# Shaping a minibinder against the pyocin activator protein PrtN

Our target is the pyocin activator protein PrtN from Comamonadaceae, possibly just one domain of it: MSHTHFALLAKFGDVNIPLEKICKDFFGMEPKKANERACLQDLPVPAYKLGGQRSPWLVDAKKLADYIDLKKKEAENDWLKMRA

We start from this helical minibinder of 93 residues: SEEASEAENAEARELAEELRRVSRELAELVLEHFAGNEEIEEEVGESFISILELLQEVRENPPEAGRYRGRLRELLRAIRELRRKVEEEAAAQ

The predicted pose of the binder on its target:
Amino acid sequence: MSHTHFALLAKFGDVNIPLEKICKDFFGMEPKKANERACLQDLPVPAYKLGGQRSPWLVDAKKLADYIDLKKKEAENDWLKMRA
Amino acid sequence: SEEASEAENAEARELAEELRRVSRELAELVLEHFAGNEEIEEEVGESFISILELLQEVRENPPEAGRYRGRLRELLRAIRELRRKVEEEAAAQ
């Protein structure tokens, strides 16, 4: 597993991470907008519910970690190109 | 009996709480002393995932929580041993 995946598991203590806890920091949107995007499956990672309609939107810790690591890798590549 | 089932379920919940606590402590210890250590993060992380998945099963089956006691005890024993090893490695630094 990646360091990012380990850190997310340690921080949230669950494999299912509530979207409302991470949407601002990782997706730049408030929970209300994030929920609307989740409903359309228009977030950078899949969102799902394990309960009924009133249950929270969740994202998988591994998929969120993979997304974060991808963005980090893209940024590093861009940074290196600007210095070449 | 109903009283025996309730006692078994209560024991399971206590084991689950302790398992969650030890797991969190170990994850924090790894981040504090061994962040980015691929071997340690992989070993601890795999145990952590197994534990979180079992804890989810227990949460989803409240009337049958007692059935998980054996598996909870097994994982608690394993994570405590892993914590001991990680603590020793941290102290050796």

Let's begin with the site. Near its N terminus, the target presents a helix carrying H3, F6, L9 and A10. Its M1 lies just before that helix, and a loop containing G13, D14 and V15 follows it. The binder lays its first two helices against this surface. In the middle, binder residues A27, V30, L31, V44, F48 and I49 cover the hydrophobic face of the target helix. At one end, the binder's E41 and E42 form hydrogen bonds, while at the other, its R20, L52 and R59 meet the target loop.

All the structures here are computed, and each change in binding reflects how a prediction rates the interface, with nothing measured. Each candidate is made from the best design so far, which we'll call the template.

## E41P

We open with E41P, which is predicted to be severely damaging. In the template, E41 sits on the binder's second helix, where it hydrogen bonds to target H3 and rests against both H3 and F6. Proline keeps no lasting contact with the target, and the binder moves. Its backbone finds new hydrogen bonds to target H3 and M1, but binder R20, A27 and L31 lose their contacts with target G13, A10 and F6, respectively. Proline has no carboxylate and tends to disrupt helices, so both may contribute.

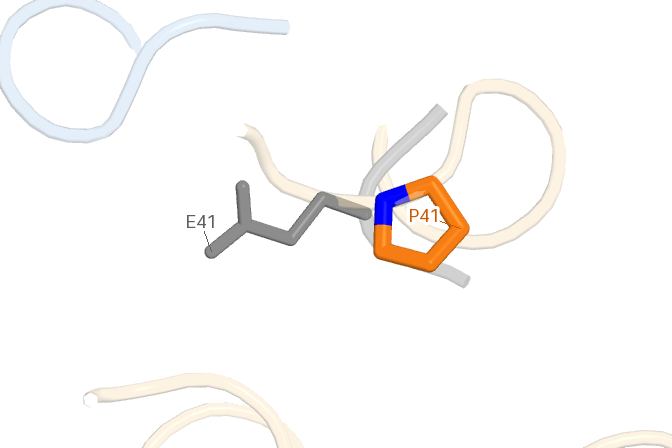
E41P, with the old binder laid onto the new pose, the old side chain gray and the new one orange; target residues, blue in close-ups, are too distant to be drawn here. These views use one predicted model apiece and draw its polar contacts as dashes; a bond that most other predictions lack is treated as absent in the text.

## E41S

Serine at the same position, E41S, is predicted to be damaging. It makes no steady contact with the target, and binder E42 also loses its hydrogen bond to the backbone of target M1. Binder I40 now leans on target H3 and F6, and binder F48 reaches F6, without making up the difference. Serine can form hydrogen bonds, but it is probably too short to stand in for glutamate.

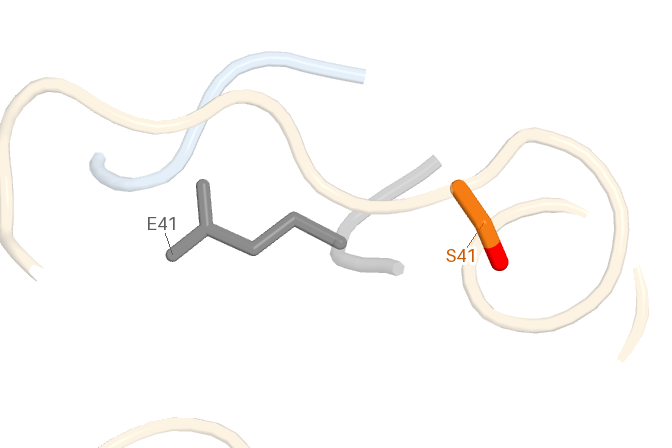
E41S, with the old binder overlaid on the new pose and no target residue near enough to draw.

## V44L

For V44L, the prediction is a damaging change. The binder's V44, on the second helix, sits against the ring of target F6. Leucine is larger, yet it only grazes that ring. It branches farther from the backbone than valine does, so its extra bulk may fall in the wrong place.

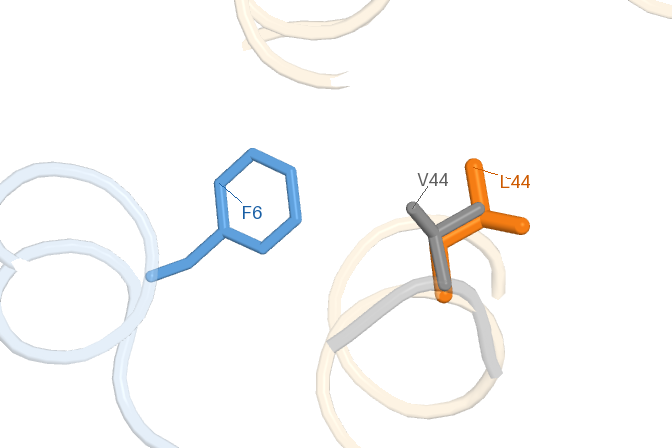
The V44L replacement beside target F6.

## E41N

E41N is predicted to be strongly damaging. Where the template's glutamate engages target H3 and F6, this candidate yields no reliable binding arrangement, so we cannot trust any particular contact. Asparagine is shorter and uncharged, which may keep it from doing the same job.

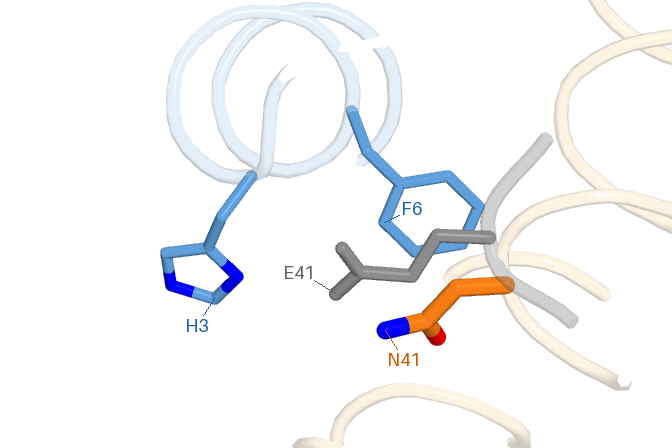
E41N, shown with target H3 and F6.

## G45F

Next comes G45F, predicted to be severely damaging. The glycine, on the binder's second helix, only brushes target M1 and F6. With phenylalanine there, the binder can no longer be placed with confidence. One plausible reading is that the helix passes too close to the target to admit a ring, although an uncertain structure cannot establish that.

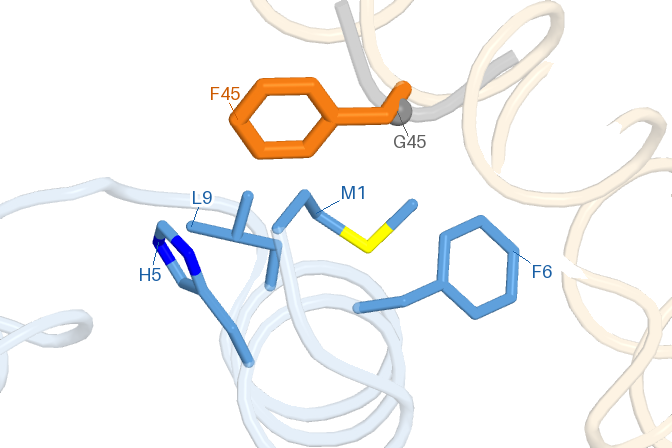
G45F among target residues M1, H5, F6 and L9.

## E28L

E28L is predicted to be advantageous. The glutamate, on the binder's first helix, has no lasting partner on the target, whereas leucine settles against target A10. Nearby, binder R24 gains hydrogen bonds to the backbone of target A10 and K11 and rests on G13, while the salt bridge from binder R59 to target D14 is lost. Leucine suits the small nonpolar side chain of alanine, so the gain may come from extending the hydrophobic interface, perhaps helped by R24. We carry E28L forward in the new template.

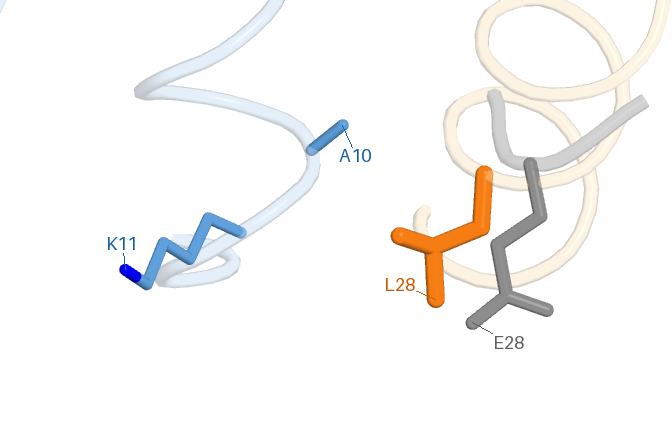
E28L next to target A10 and K11.

## E41W

On this template, E41W is predicted to be highly damaging. Tryptophan still lies against target H3 and F6, but the hydrogen bond to H3 is gone. So are the hydrogen bonds from binder G36 to target H3 and from binder E42 to target M1. Contacts gained farther along, including a hydrogen bond between binder Q56 and target N16, do not compensate. Covering this patch seems to be insufficient without the polar interactions.

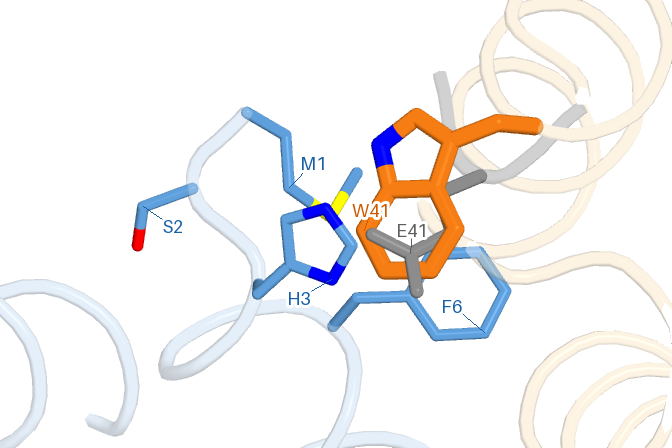
E41W with target M1, S2, H3 and F6.

## E42Y

Moving along by one residue, E42Y is predicted to be tolerated, with essentially no change. The binder's glutamate hydrogen bonds to the backbone of target M1, and tyrosine makes only glancing contact there. That bond therefore looks dispensable, at least with tyrosine in its place. With nothing gained, the template keeps E42.

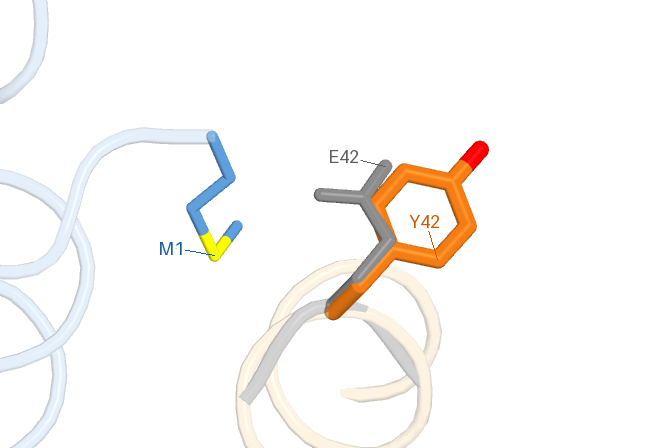
The E42Y replacement near target M1.

## E41D

The prediction for E41D is that it is severely damaging. Aspartate keeps the negative charge on a side chain one carbon shorter, and it holds neither target H3 nor F6. The binder shifts, bringing its I40 against those residues, while its R20 and R24 lose their hydrogen bonds to the target backbone. Charge alone apparently does not suffice, and reach probably matters too.

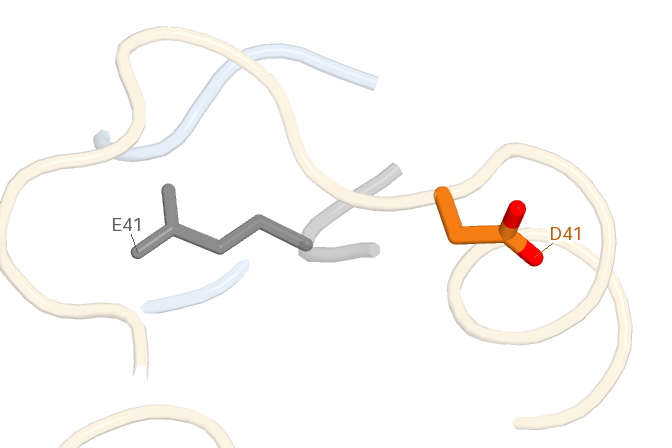
E41D, with the old binder superimposed on the new pose and no target residue within drawing distance.

## G36L

G36L is predicted to be damaging. This glycine lies in the loop between the binder's first two helices, and in the template its backbone hydrogen bonds to target H3. Leucine trades that bond for packing against the same histidine. Glycine can adopt backbone angles that are difficult for other residues, so the loop may need that freedom to present its backbone.

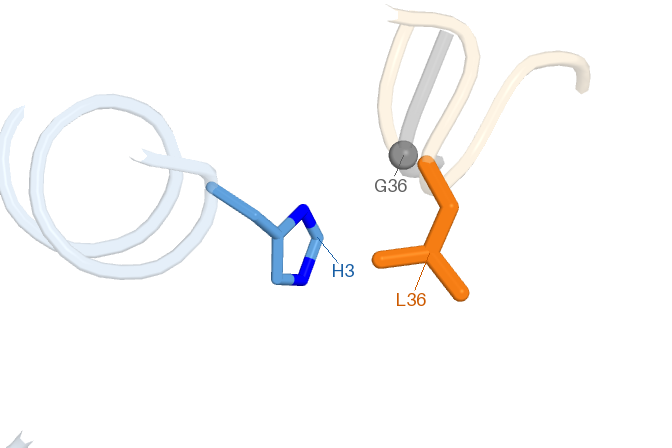
G36L alongside target H3.

## L52F

With L52F, we have a replacement predicted to be advantageous. On the binder's second helix, L52 lies against target loop residues G13, D14 and V15. Phenylalanine keeps these contacts and also reaches L9 on the target helix. Around it, binder F48 gains contact with target F6, and binder I49 and E53 with target V15, although binder R24 gives up its contacts with target A10, K11 and G13.

The broad ring probably fills the corner between the target's helix and loop more completely than leucine does. L52F joins E28L in the template.

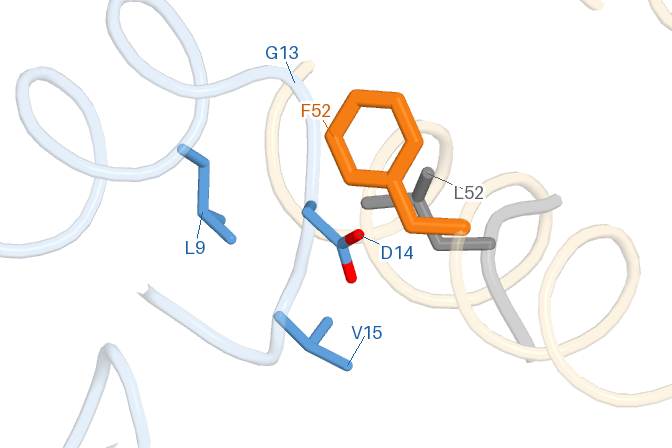
L52F with target L9, G13, D14 and V15.

## L82H

L82H is predicted to be damaging. This position is on the binder's third helix, and neither residue makes steady contact with the target, so the contacts don't explain the result. A polar histidine might disturb the packing among the binder's own helices.

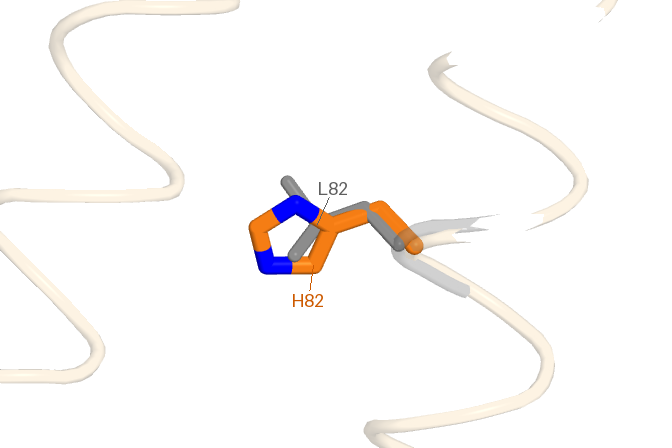
L82H, with no target residue close enough to appear.

## F48M

The candidate carrying F48M comes out about level with the template, so the replacement is predicted to be tolerated. Phenylalanine, on the binder's second helix, touches target F6. Methionine touches both F6 and L9, while binder E53 loses contact with target V15. A flexible hydrophobic chain seems able to substitute for the ring here. The template retains F48.

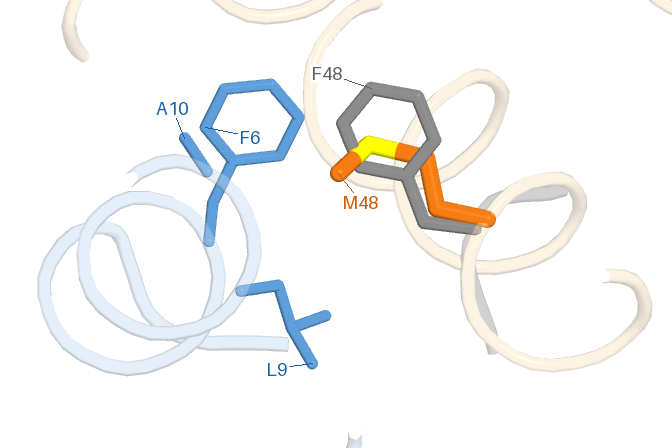
F48M beside target F6, L9 and A10.

## E41F

E41F is predicted to be strongly damaging. Like the glutamate it replaces, phenylalanine rests against target H3 and F6, but its side chain cannot supply the hydrogen bond to H3. No other contacts appear to change, which makes this a fairly clean argument for that bond, though the added bulk and lost charge could also matter.

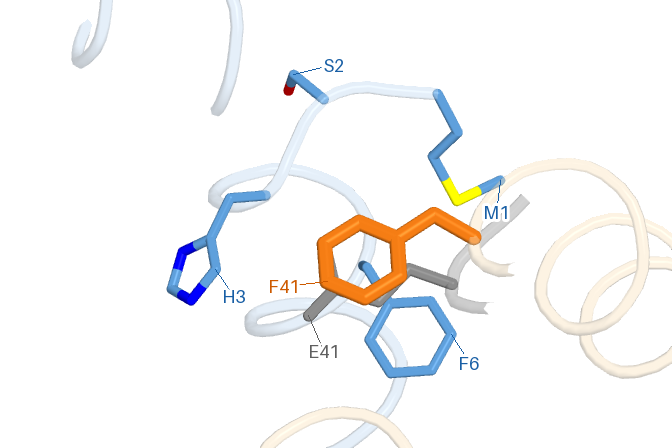
E41F, drawn with target M1, S2, H3 and F6.

## E38A

E38A is predicted to be tolerated, leaving things much as they were. The position lies at the start of the binder's second helix, where neither glutamate nor alanine has a steady target partner. That fits a neutral outcome, and we keep the template as it is.

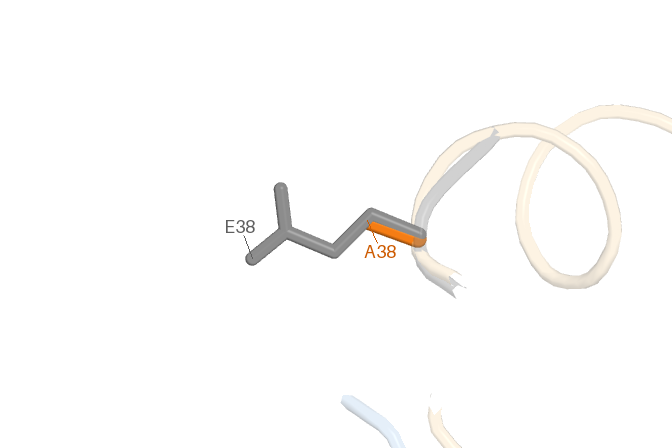
E38A, with no target residue near enough to show.

## V44A

Making position 44 smaller, with V44A, is predicted to be damaging. Alanine still contacts target F6, as valine does, but presumably covers less of the ring. Recall that the larger leucine also lost ground on the starting design. Together, these candidates suggest a space that suits valine's particular size and shape.

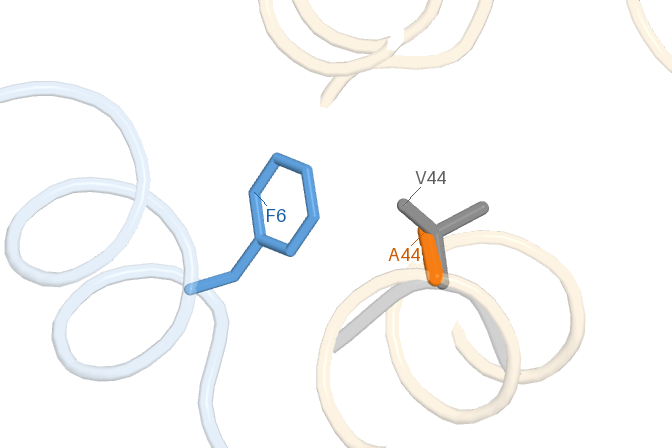
The V44A replacement with target F6.

## E41R

Reversing the charge with E41R is predicted to be damaging. Arginine lies along target H3 and F6 but does not keep the hydrogen bond to H3. Its penalty is smaller than that of the aromatic residues, perhaps because a flexible chain is easier to accommodate, though the contacts don't settle this.

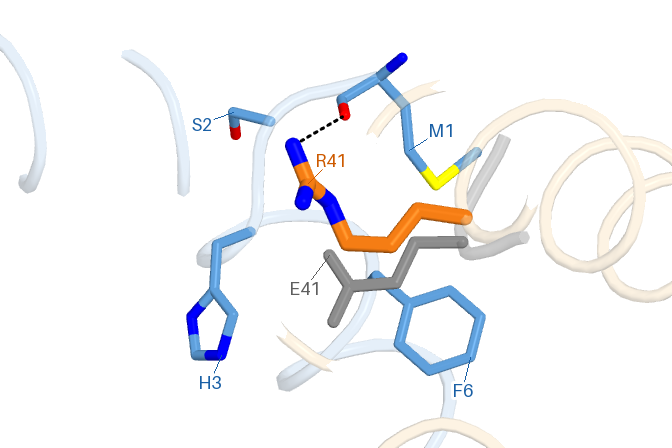
E41R near target M1, S2, H3 and F6.

## E41N with E28L/L52F

Tried on the E28L/L52F template, E41N is again predicted to be severely damaging. This time we have a structure we can read. Asparagine touches target F6 but loses both the packing and the hydrogen bond with H3, and binder Q56 comes away from target L50. The replacements made elsewhere apparently do not relieve the need for glutamate.

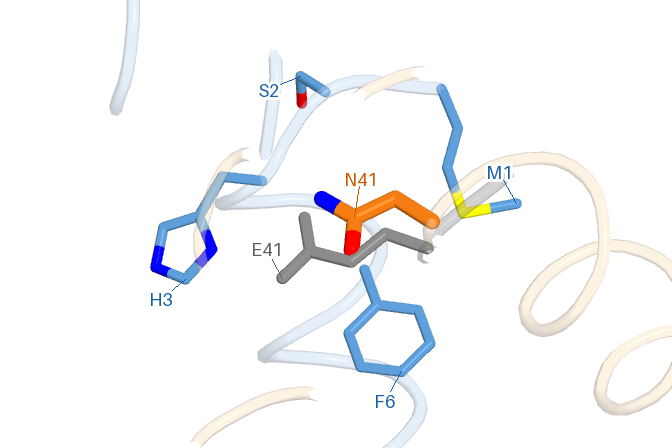
E41N, shown with target M1, S2, H3 and F6.

## E88A

E88A is predicted to be tolerated, with no appreciable difference. It sits on the binder's third helix and has no steady contact with the target before or after. The template keeps its glutamate.

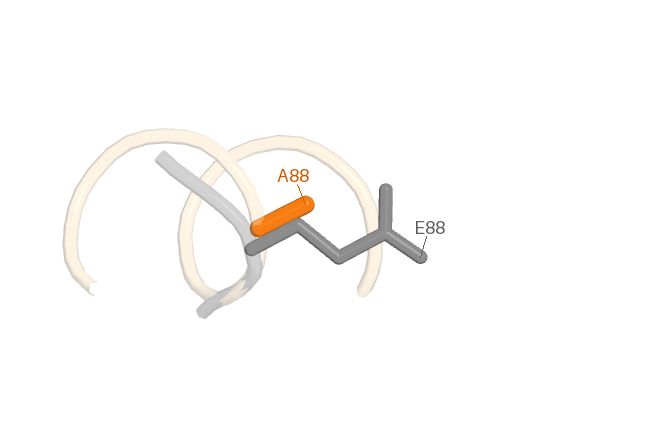
E88A, with no target residue in drawing range.

## The resulting design: E28L/L52F

Our best design overall carries E28L/L52F: SEEASEAENAEARELAEELRRVSRELALLVLEHFAGNEEIEEEVGESFISIFELLQEVRENPPEAGRYRGRLRELLRAIRELRRKVEEEAAAQ

Together, these replacements are predicted to be strongly advantageous over the starting design, and the interface is modelled with confidence. The salt bridge between binder R59 and target D14, which disappears when E28L is introduced, is present again in this structure.

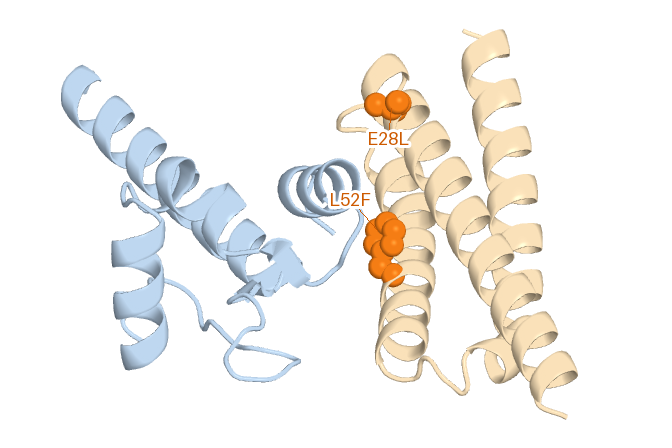
The whole final complex, with the target pale blue, the binder pale orange and the side chains of E28L/L52F as orange spheres.

So what does this target want from a binder? The predictions favor a closely fitted hydrophobic surface over target F6, L9, A10 and V15. Binder V30, L31, V44 and F48 gather around F6, with valine preferred to alanine or leucine at 44, and either phenylalanine or methionine serving at 48. Leucine is favored over glutamate at binder position 28, near target A10, and phenylalanine over leucine at 52, where it spans the target's helix and loop.

At the polar end, the predictions favor glutamate at binder position 41. Every alternative tried loses the side chain's hydrogen bond to target H3 and fares worse, whether or not it preserves the packing. Binder R20 and R59 supply polar contacts at the opposite end, though neither is tested by replacement, and positions 38, 42 and 88 each accept the change tried.

The things to avoid, on this computed evidence, are replacing the binder's E41, adding bulk at its G45 or G36, resizing its V44, and putting histidine in place of its L82, even though that leucine lies away from the target.